Designing a nanobody against a DUF3630 family protein

The target is a DUF3630 family protein from Shewanellaceae, or possibly one domain of it.

Target sequence: MYQLTLDKPNLCLYFRSDIEFDSFDVFATAFCSAIDSRVIQKHWGADRHQWQLDFEGCLFNLNYEFYSDSCWLSIEHTKDLDTLIYLQQLLNPLVQSMPHALEANNGE

Starting nanobody: EVQLVESGGGVVQPGGSLRLSCAASGFTISDYVMYWYRQAAGIERELIAAIKKRGSTKYVDSVKGRFTISRDNSENTMYLQMNSLRAEDTGLYYCARRNPDKRSPNASDLIDSWGQGTLVTVSS

Here is the predicted structure of the unmutated complex.
């Protein structure tokens, strides 16, 4: 189950779920499968994960930062903002009646 | 009724050690991400260490290998063991609690409770 908060000025969607640094790869793999996105590149450092994803031709990043305990989607280009908003609507539990978004088969 | 009370600060020579405590009340410390921050005179508070709900820890480079964050859940208390202290470690040390309802790339934007701070002075 994913609750998402849009930060439009900063072009990102924050996940409110408890995602851990050490389990990020499991979460990210399941997320990519659920929305049928392709992993382009993976980066990680001591304190951060960043996976670049291709969703229907739009490039975005799935990010995790240890100290802030935060996970978010960010877009590479402002032209993709509508896609980010679409993902919020699809994955936001406030507008959905389906199970968890990663396991959802309704309106990815 | 959320309170954080630091103690254990003092004056120590370079190379010495101190152990700071952060006693928590009004909440269960293991239910939150907790931090240590420090503030030298004239600059902003800086994050130095974090401990997550399940016990994972991380440290900024300037203290890595010298400082250890820990907690005792039965005492509802967090600790900072500081070894090999240097003059640049002088400052006011705060414990802080993460707001579980907010998200940001920057942990400092997410603090909902601070302690009063405990002073550490490293001088010969």
């Amino acid at each position: 189950m994913y609750q998402l908060t849009l930060d439009k000025p900063n072009l990102c969607l924050y996940f409110r779920s408890d995602i851990e640094f050490d389990s990020f790869d499991v979460f990210a793999t399941a997320f990519c499968s659920a929305i049928d996105s392709r992993v382009i590149q993976k980066h990680w450092g001591a304190d951060r994960h960043q996976w670049q994803l291709d969703f229907e031709g739009c490039l975005f990043n799935l990010n995790y930062e240890f100290y802030s305990d935060s996970c978010w989607l960010s877009i590479e280009h402002t032209k993709d903002l509508d896609t980010l908003i679409y993902l919020q609507q699809l994955l936001n539990p406030l507008v959905q009646s389906m199970p968890h978004a990663l396991e959802a088969n309704n309106g990815e | 009724e959320v309170q954080l009370v630091e103690s254990g600060g003092g004056v120590v020579q370079p190379g010495g050690s101190l152990r700071l405590s952060c006693a928590a009340s009004g909440f269960t410390i293991s239910d939150y991400v907790m931090y240590w921050y420090r503030q030298a005179a004239g600059i902003e508070r800086e994050l130095i260490a974090a401990i997550k709900k399940r016990g994972s820890t991380k440290y900024v480079d300037s203290v890595k290998g010298r400082f250890t964050i820990s907690r005792d859940n039965s005492e509802n208390t967090m600790y900072l063991q500081m070894n090999s202290l240097r003059a640049e470690d002088t400052g006011l040390y705060y414990c802080a609690r993460r707001n579980p309802d907010k998200r940001s790339p920057n942990a400092s934007d997410l603090i909902d409770s601070w302690g009063q701070g405990t002073l550490v002075t490293v001088s010969s």

The site centers on the target's Phe66, Tyr67 and Ser68 loop and the following Asp69 and Ser70, with Tyr14 and Trp72 on strands nearby. Numbering runs sequentially along each chain, not by an antibody scheme. All structures and binding outcomes here are predicted rather than measured.

Every mutation is in the binder. Each mutant is built on and compared with the reference, the best design so far, which at first is the starting nanobody.

What does Lys52Asn in CDR2 do?

Result: Predicted binding is weaker. Lys52 forms a salt bridge with target Asp69, hydrogen-bonds to target Tyr64 and lies against target Phe66. The mutant cannot be placed reliably, perhaps because asparagine lacks lysine's reach and charge.

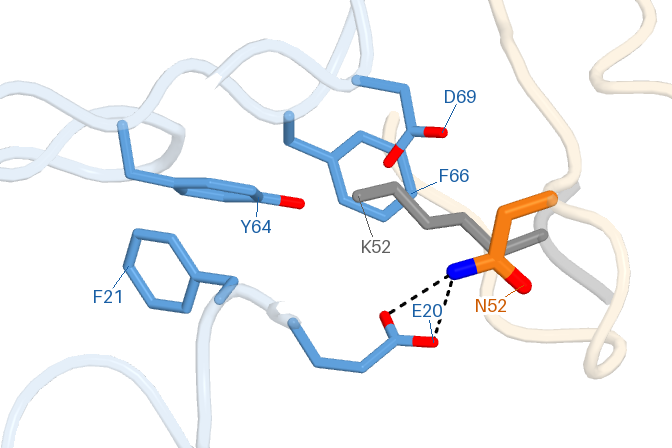
Lys52Asn, with the old side chain gray, the new one orange, and target residues including Tyr64, Phe66 and Asp69 blue. Dashes in these pictures mark polar contacts in a single prediction; the text counts only contacts that most of the models share.

How does Lys58Arg in CDR2 fare?

Result: Computed binding goes up, and this mutant becomes the reference. Arginine keeps lysine's hydrogen bond to the target's Ala46 backbone and its packing against Phe66 and Tyr67. It trades contact with target Phe21 for a salt bridge to target Asp47, which its broad, charged tip probably reaches more easily. Binder Arg98 also gains a hydrogen bond to target Ser70.

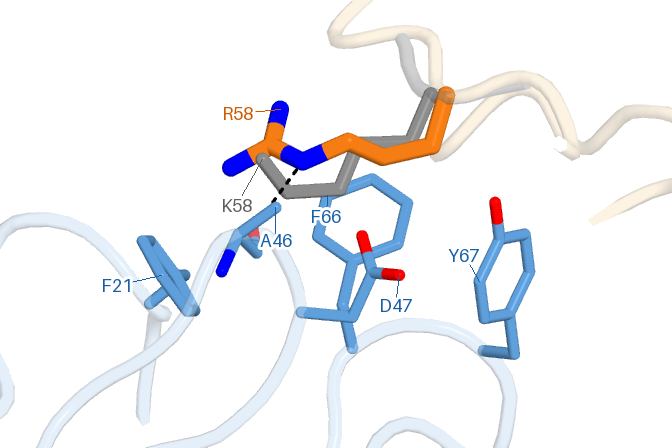
Lys58Arg with target Phe21, Ala46, Asp47, Phe66 and Tyr67.

What follows from Ala50Phe and Thr57Val in CDR2 with Asn106His in CDR3?

Result: The calculation strongly disfavors them and finds no dependable complex. Ala50 sits against target Tyr67, while the other two only graze the target. Crowding by phenylalanine is plausible, but no mutation is isolated.

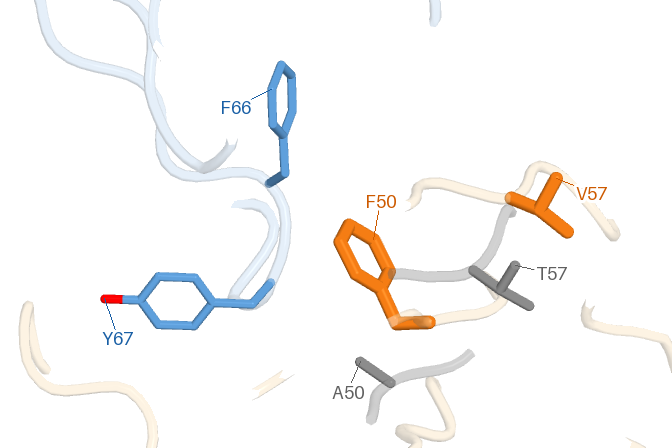
Ala50Phe and Thr57Val with target Phe66 and Tyr67.

What about Val33Met in CDR1 with Arg103Lys and Asn106Arg in CDR3?

Result: Predicted binding is stronger, and all three join the reference. Valine touches only target Asp69, whereas the longer methionine also reaches Phe66 and Tyr67. Position 103 exchanges hydrogen bonds to the target's Phe15 and Arg16 backbone for bonding to the Asp69 backbone, and 106 stays peripheral. Binder Lys52 gains a salt bridge to target Glu20, while binder Lys53 loses its bridge to target Asp18, and binder Tyr35 and Ala107 lose some packing. Better coverage of the aromatic rings may help, but credit cannot be divided.

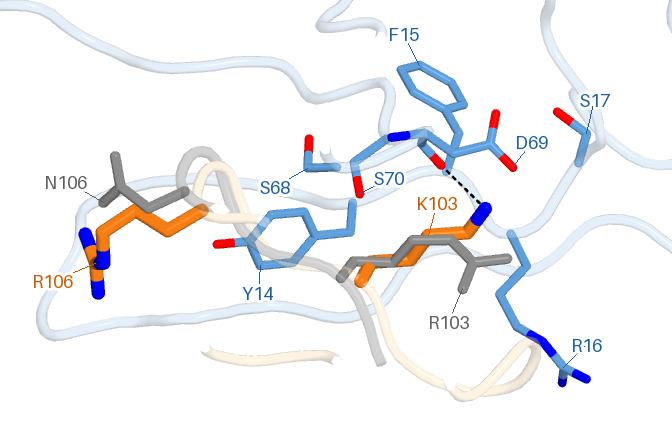
Arg103Lys and Asn106Arg with target Tyr14, Arg16, Ser68 and Asp69.

How do Lys52Arg in CDR2 and Ser104Arg in CDR3 compare with the reference?

Result: Computed binding goes down sharply, leaving no trustworthy arrangement. In the reference, Lys52 bridges target Glu20 and Asp69, and the Ser104 backbone hydrogen-bonds to target Ser68 and Ser70. Either arginine might be too bulky.

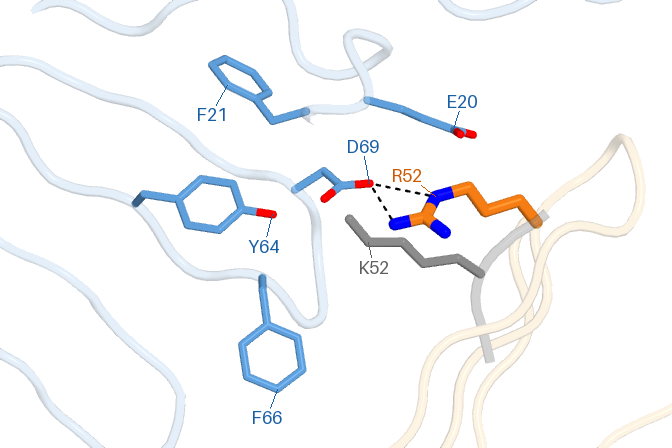
Lys52Arg with target Glu20, Tyr64 and Asp69.

What happens with Arg58Phe in CDR2 and Ala107Gln in CDR3?

Result: Predicted binding is much weaker, and the binder's placement is uncertain. Phenylalanine cannot reproduce arginine's bonds to target Ala46 and Asp47, and glutamine may not fit where alanine meets target Tyr67.

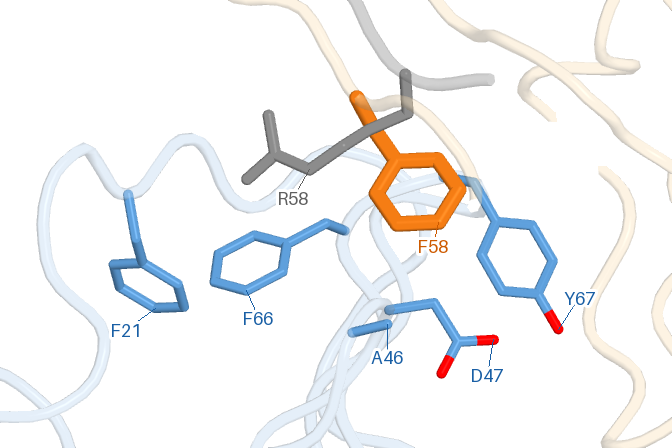
Arg58Phe with target Ala46, Asp47, Phe66 and Tyr67.

What is the effect of Arg98Gln in CDR3?

Result: It is disfavored by the calculation. Glutamine retains the hydrogen bond to the target's Ser68 backbone but loses both bonding and packing with Asp69, possibly because it is shorter. Binder Lys103 also loses contact with target Ser70.

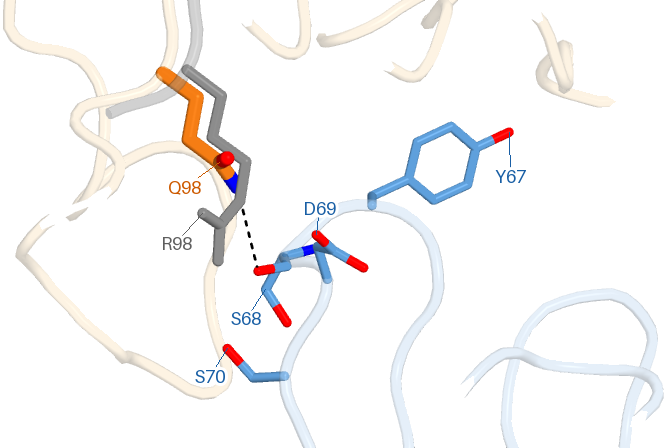
Arg98Gln with target Ser68, Asp69 and Ser70.

How do Arg98Tyr and Ala107Ser in CDR3 perform?

Result: Computed binding falls steeply, with no reliable complex to inspect. A rigid tyrosine probably cannot mimic arginine's bonds to the target's Ser68 and Asp69 backbone, although the polar serine beside target Tyr67 may contribute.

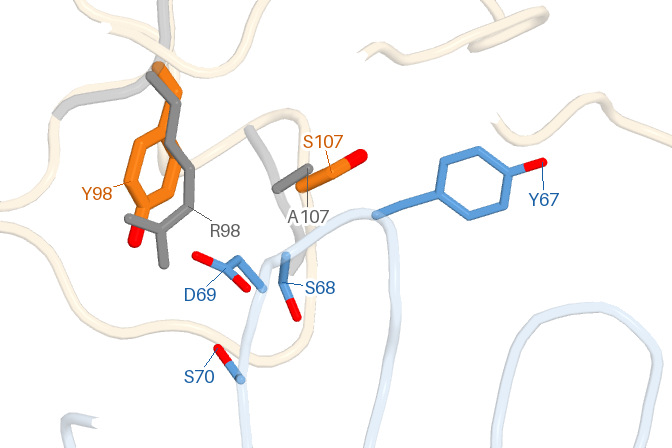
Arg98Tyr and Ala107Ser with target Tyr67, Ser68 and Asp69.

What do Pro105Phe and Ala107Pro in CDR3 do?

Result: Predicted binding weakens. Position 105 keeps target Trp72 but loses Tyr14, while 107 adds target Ser68 to its Tyr67 contact. Binder Arg98 and Lys103 both lose hydrogen bonds to the target's Asp69 backbone, suggesting that CDR3 shifts.

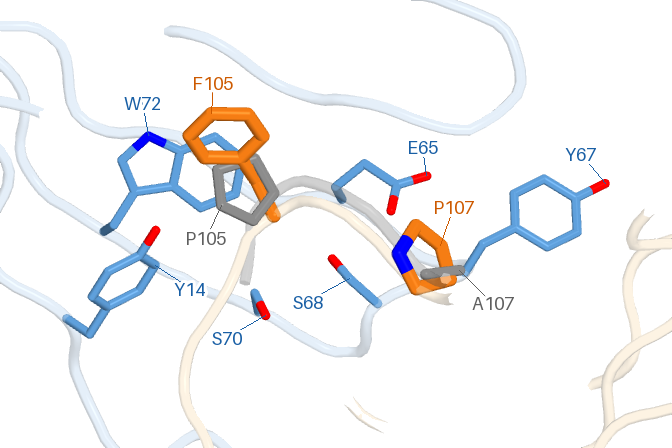
Pro105Phe and Ala107Pro with target Tyr14, Tyr67, Ser68 and Trp72.

How does Tyr35Asn in CDR1 turn out?

Result: It is heavily disfavored by the calculation, and no convincing pose emerges. Tyr35 hydrogen-bonds to the backbone of target Tyr67, across a distance that asparagine is probably too short to span.

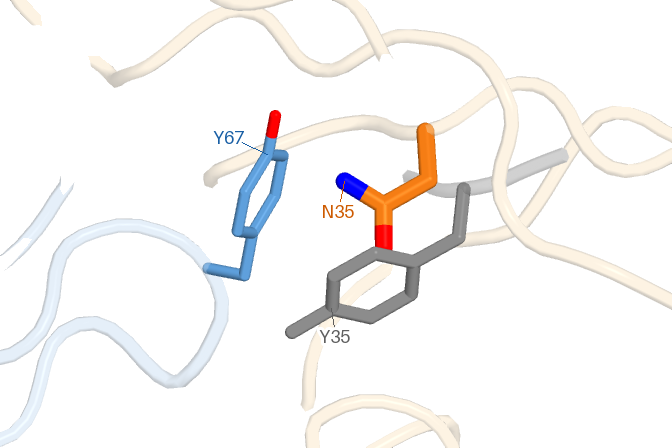
Tyr35Asn with target Tyr67.

What does Ser104Arg in CDR3 do alone?

Result: Predicted binding is far weaker, with no dependable placement. The serine's backbone bonds to target Ser68 and Ser70 may hold it too close to accommodate arginine. This mutation could account for the earlier loss alongside Lys52Arg, whose own effect remains unknown.

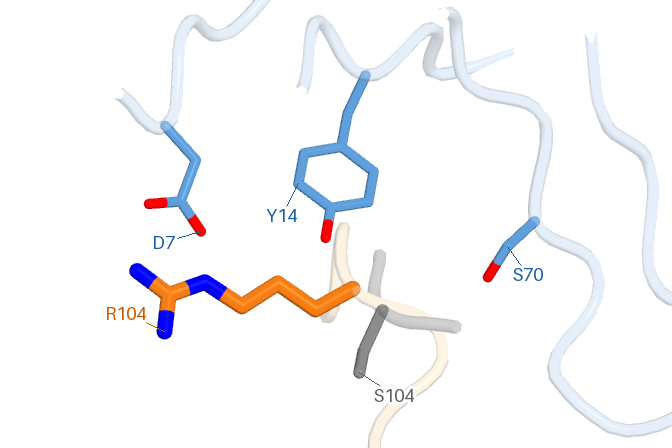
Ser104Arg with target Asp7, Tyr14 and Ser70.

What comes of Met33Ile, Tyr59Pro and Pro105Val, one in each CDR?

Result: Computed binding drops greatly, and the complex is unresolved. Proline could disrupt the backbone hydrogen bond from position 59 to target Tyr67. The branched replacements might also fit poorly, at 33 against target Phe66 and Tyr67, and at 105 against target Tyr14 and Trp72.

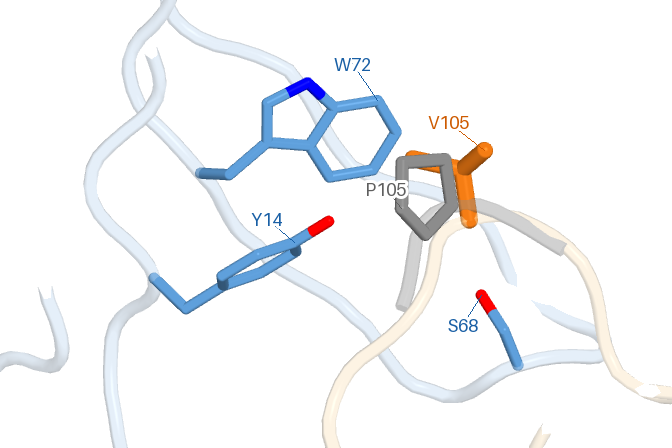
Pro105Val with target Tyr14, Ser68 and Trp72.

How does Arg98His in CDR3 fare?

Result: The calculation strongly disfavors it. Histidine merely brushes target Ser68 and Asp69, without arginine's hydrogen bonds, and binder Lys103 loses target Ser70. This position appears to need a long, flexible hydrogen-bond donor.

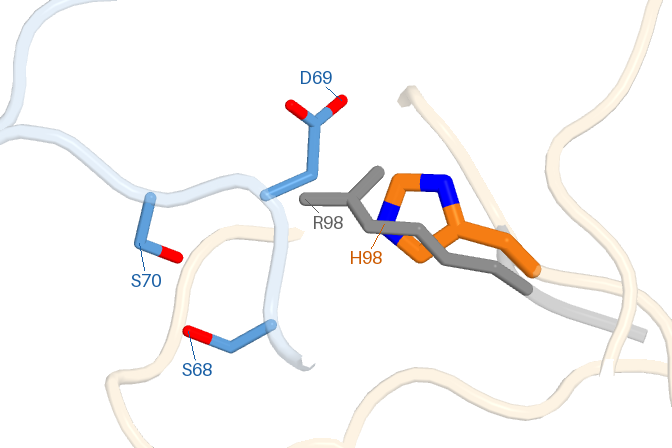
Arg98His with target Ser68, Asp69 and Ser70.

What happens when Met33Lys, Lys52Asn and Arg98Lys are combined across the CDRs?

Result: Predicted binding is much weaker, with no credible pose. All three original residues touch target Asp69, so its surroundings are probably disrupted. Lys52Asn alone is unfavorable in the starting design, but the individual shares here are unknown.

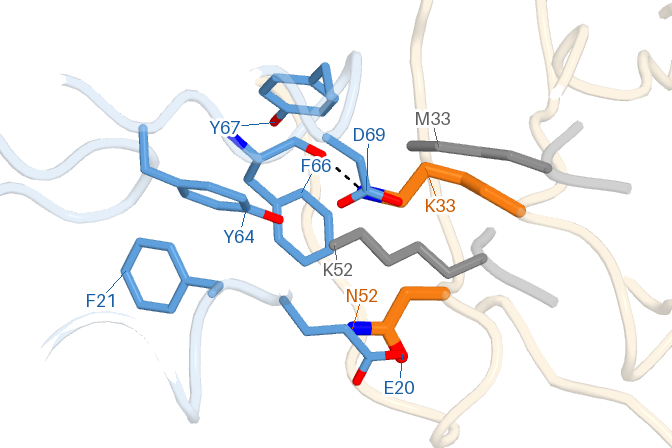
Met33Lys and Lys52Asn with target Glu20, Phe66, Tyr67 and Asp69.

What about Arg58Gly and Tyr59Arg in CDR2?

Result: Computed binding goes down. Glycine gives up the bonds to target Ala46 and Asp47 and hardly meets Phe66 or Tyr67, while position 59 keeps its backbone bond. Binder Arg98 and Lys103 also disengage from target Asp69. Removing Arg58 seems the likelier cause, though it is not tested alone.

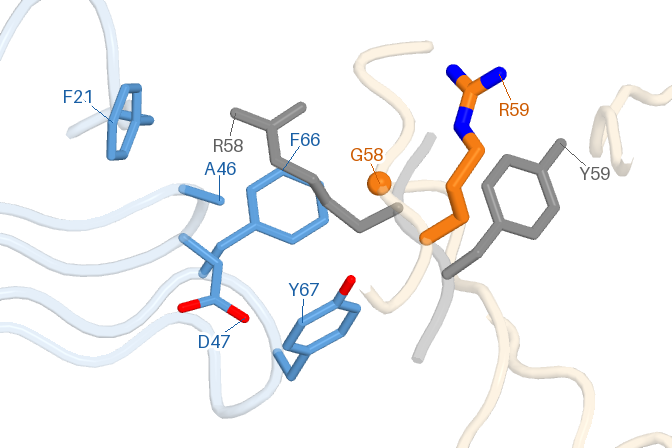
Arg58Gly and Tyr59Arg with target Ala46, Asp47, Phe66 and Tyr67.

What is the effect of Lys102Arg and Leu110Val in CDR3?

Result: Predicted binding is much stronger, and both enter the reference. Lys102 has no consistent target contact, and arginine only skims target Ser70. Valine rests on target Ser68 as leucine does, and binder Lys103 loses its bond to the target's Asp69 backbone. These contacts do not explain the gain.

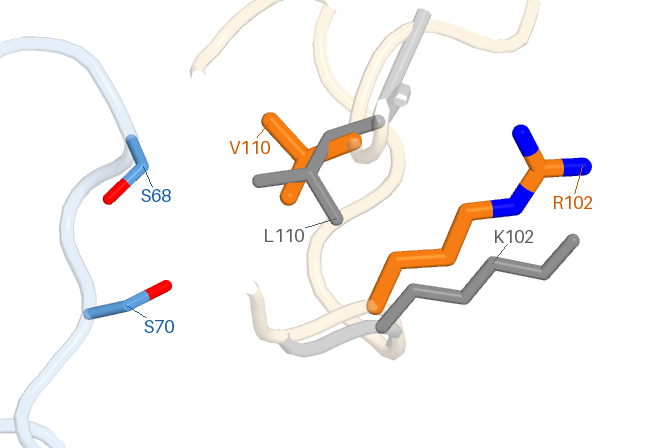
Leu110Val and Lys102Arg with target Ser68 and Ser70.

How does Ala107Ile in CDR3 perform?

Result: Computed binding goes down sharply. Isoleucine keeps contact with target Tyr67 and adds Ser68, but the backbone of binder Val60 loses its hydrogen bond to that tyrosine. The added bulk may push the ring out of position.

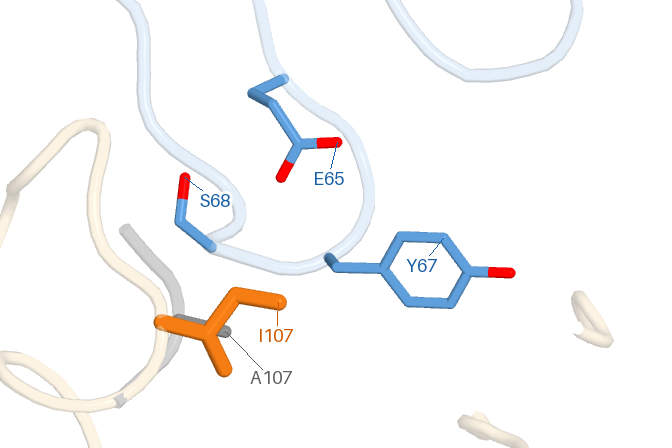
Ala107Ile with target Glu65, Tyr67 and Ser68.

The best design carries Val33Met, Lys58Arg, Lys102Arg, Arg103Lys, Asn106Arg and Leu110Val. Its predicted binding is far stronger than the starting nanobody's, although confidence in the modelled interface is moderate.

Best design: EVQLVESGGGVVQPGGSLRLSCAASGFTISDYMMYWYRQAAGIERELIAAIKKRGSTRYVDSVKGRFTISRDNSENTMYLQMNSLRAEDTGLYYCARRNPDRKSPRASDVIDSWGQGTLVTVSS

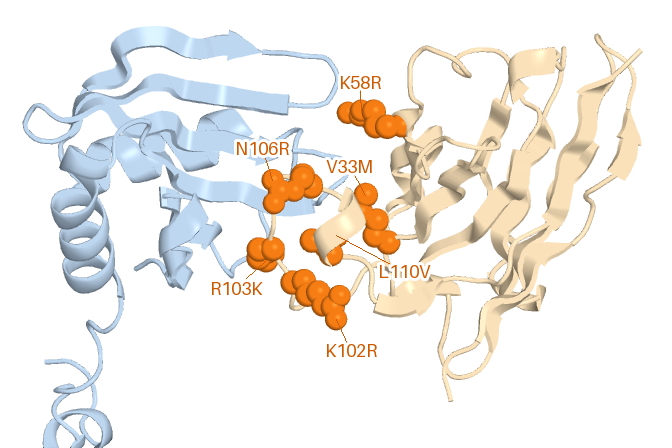
The whole final complex, with the target pale blue, the binder pale orange and side chains that differ from the start as orange spheres.

The predictions favor a binder that closely surrounds the target's Phe66 to Ser70 stretch. Target Tyr67 is held by binder Met33, Tyr35, Leu47, Ala50 and Ala107 and by the backbone at 59 and 60. Tyrosine's reach appears useful at 35, as does alanine's small size at 107 and perhaps 50.

Long, positive binder side chains are favored around this core: Lys52 for target Glu20 and Asp69, Arg58 for target Asp47, and Arg98 for the target's Ser68 and Asp69 backbone. The calculations also support keeping the binder's small Ser104, its Pro105 against target Tyr14 and Trp72, and Arg102 with Val110 as a pair. They disfavor shortening binder residues 35, 52 or 98 and adding bulk at 104 or 107, even where a larger side chain touches more of the target.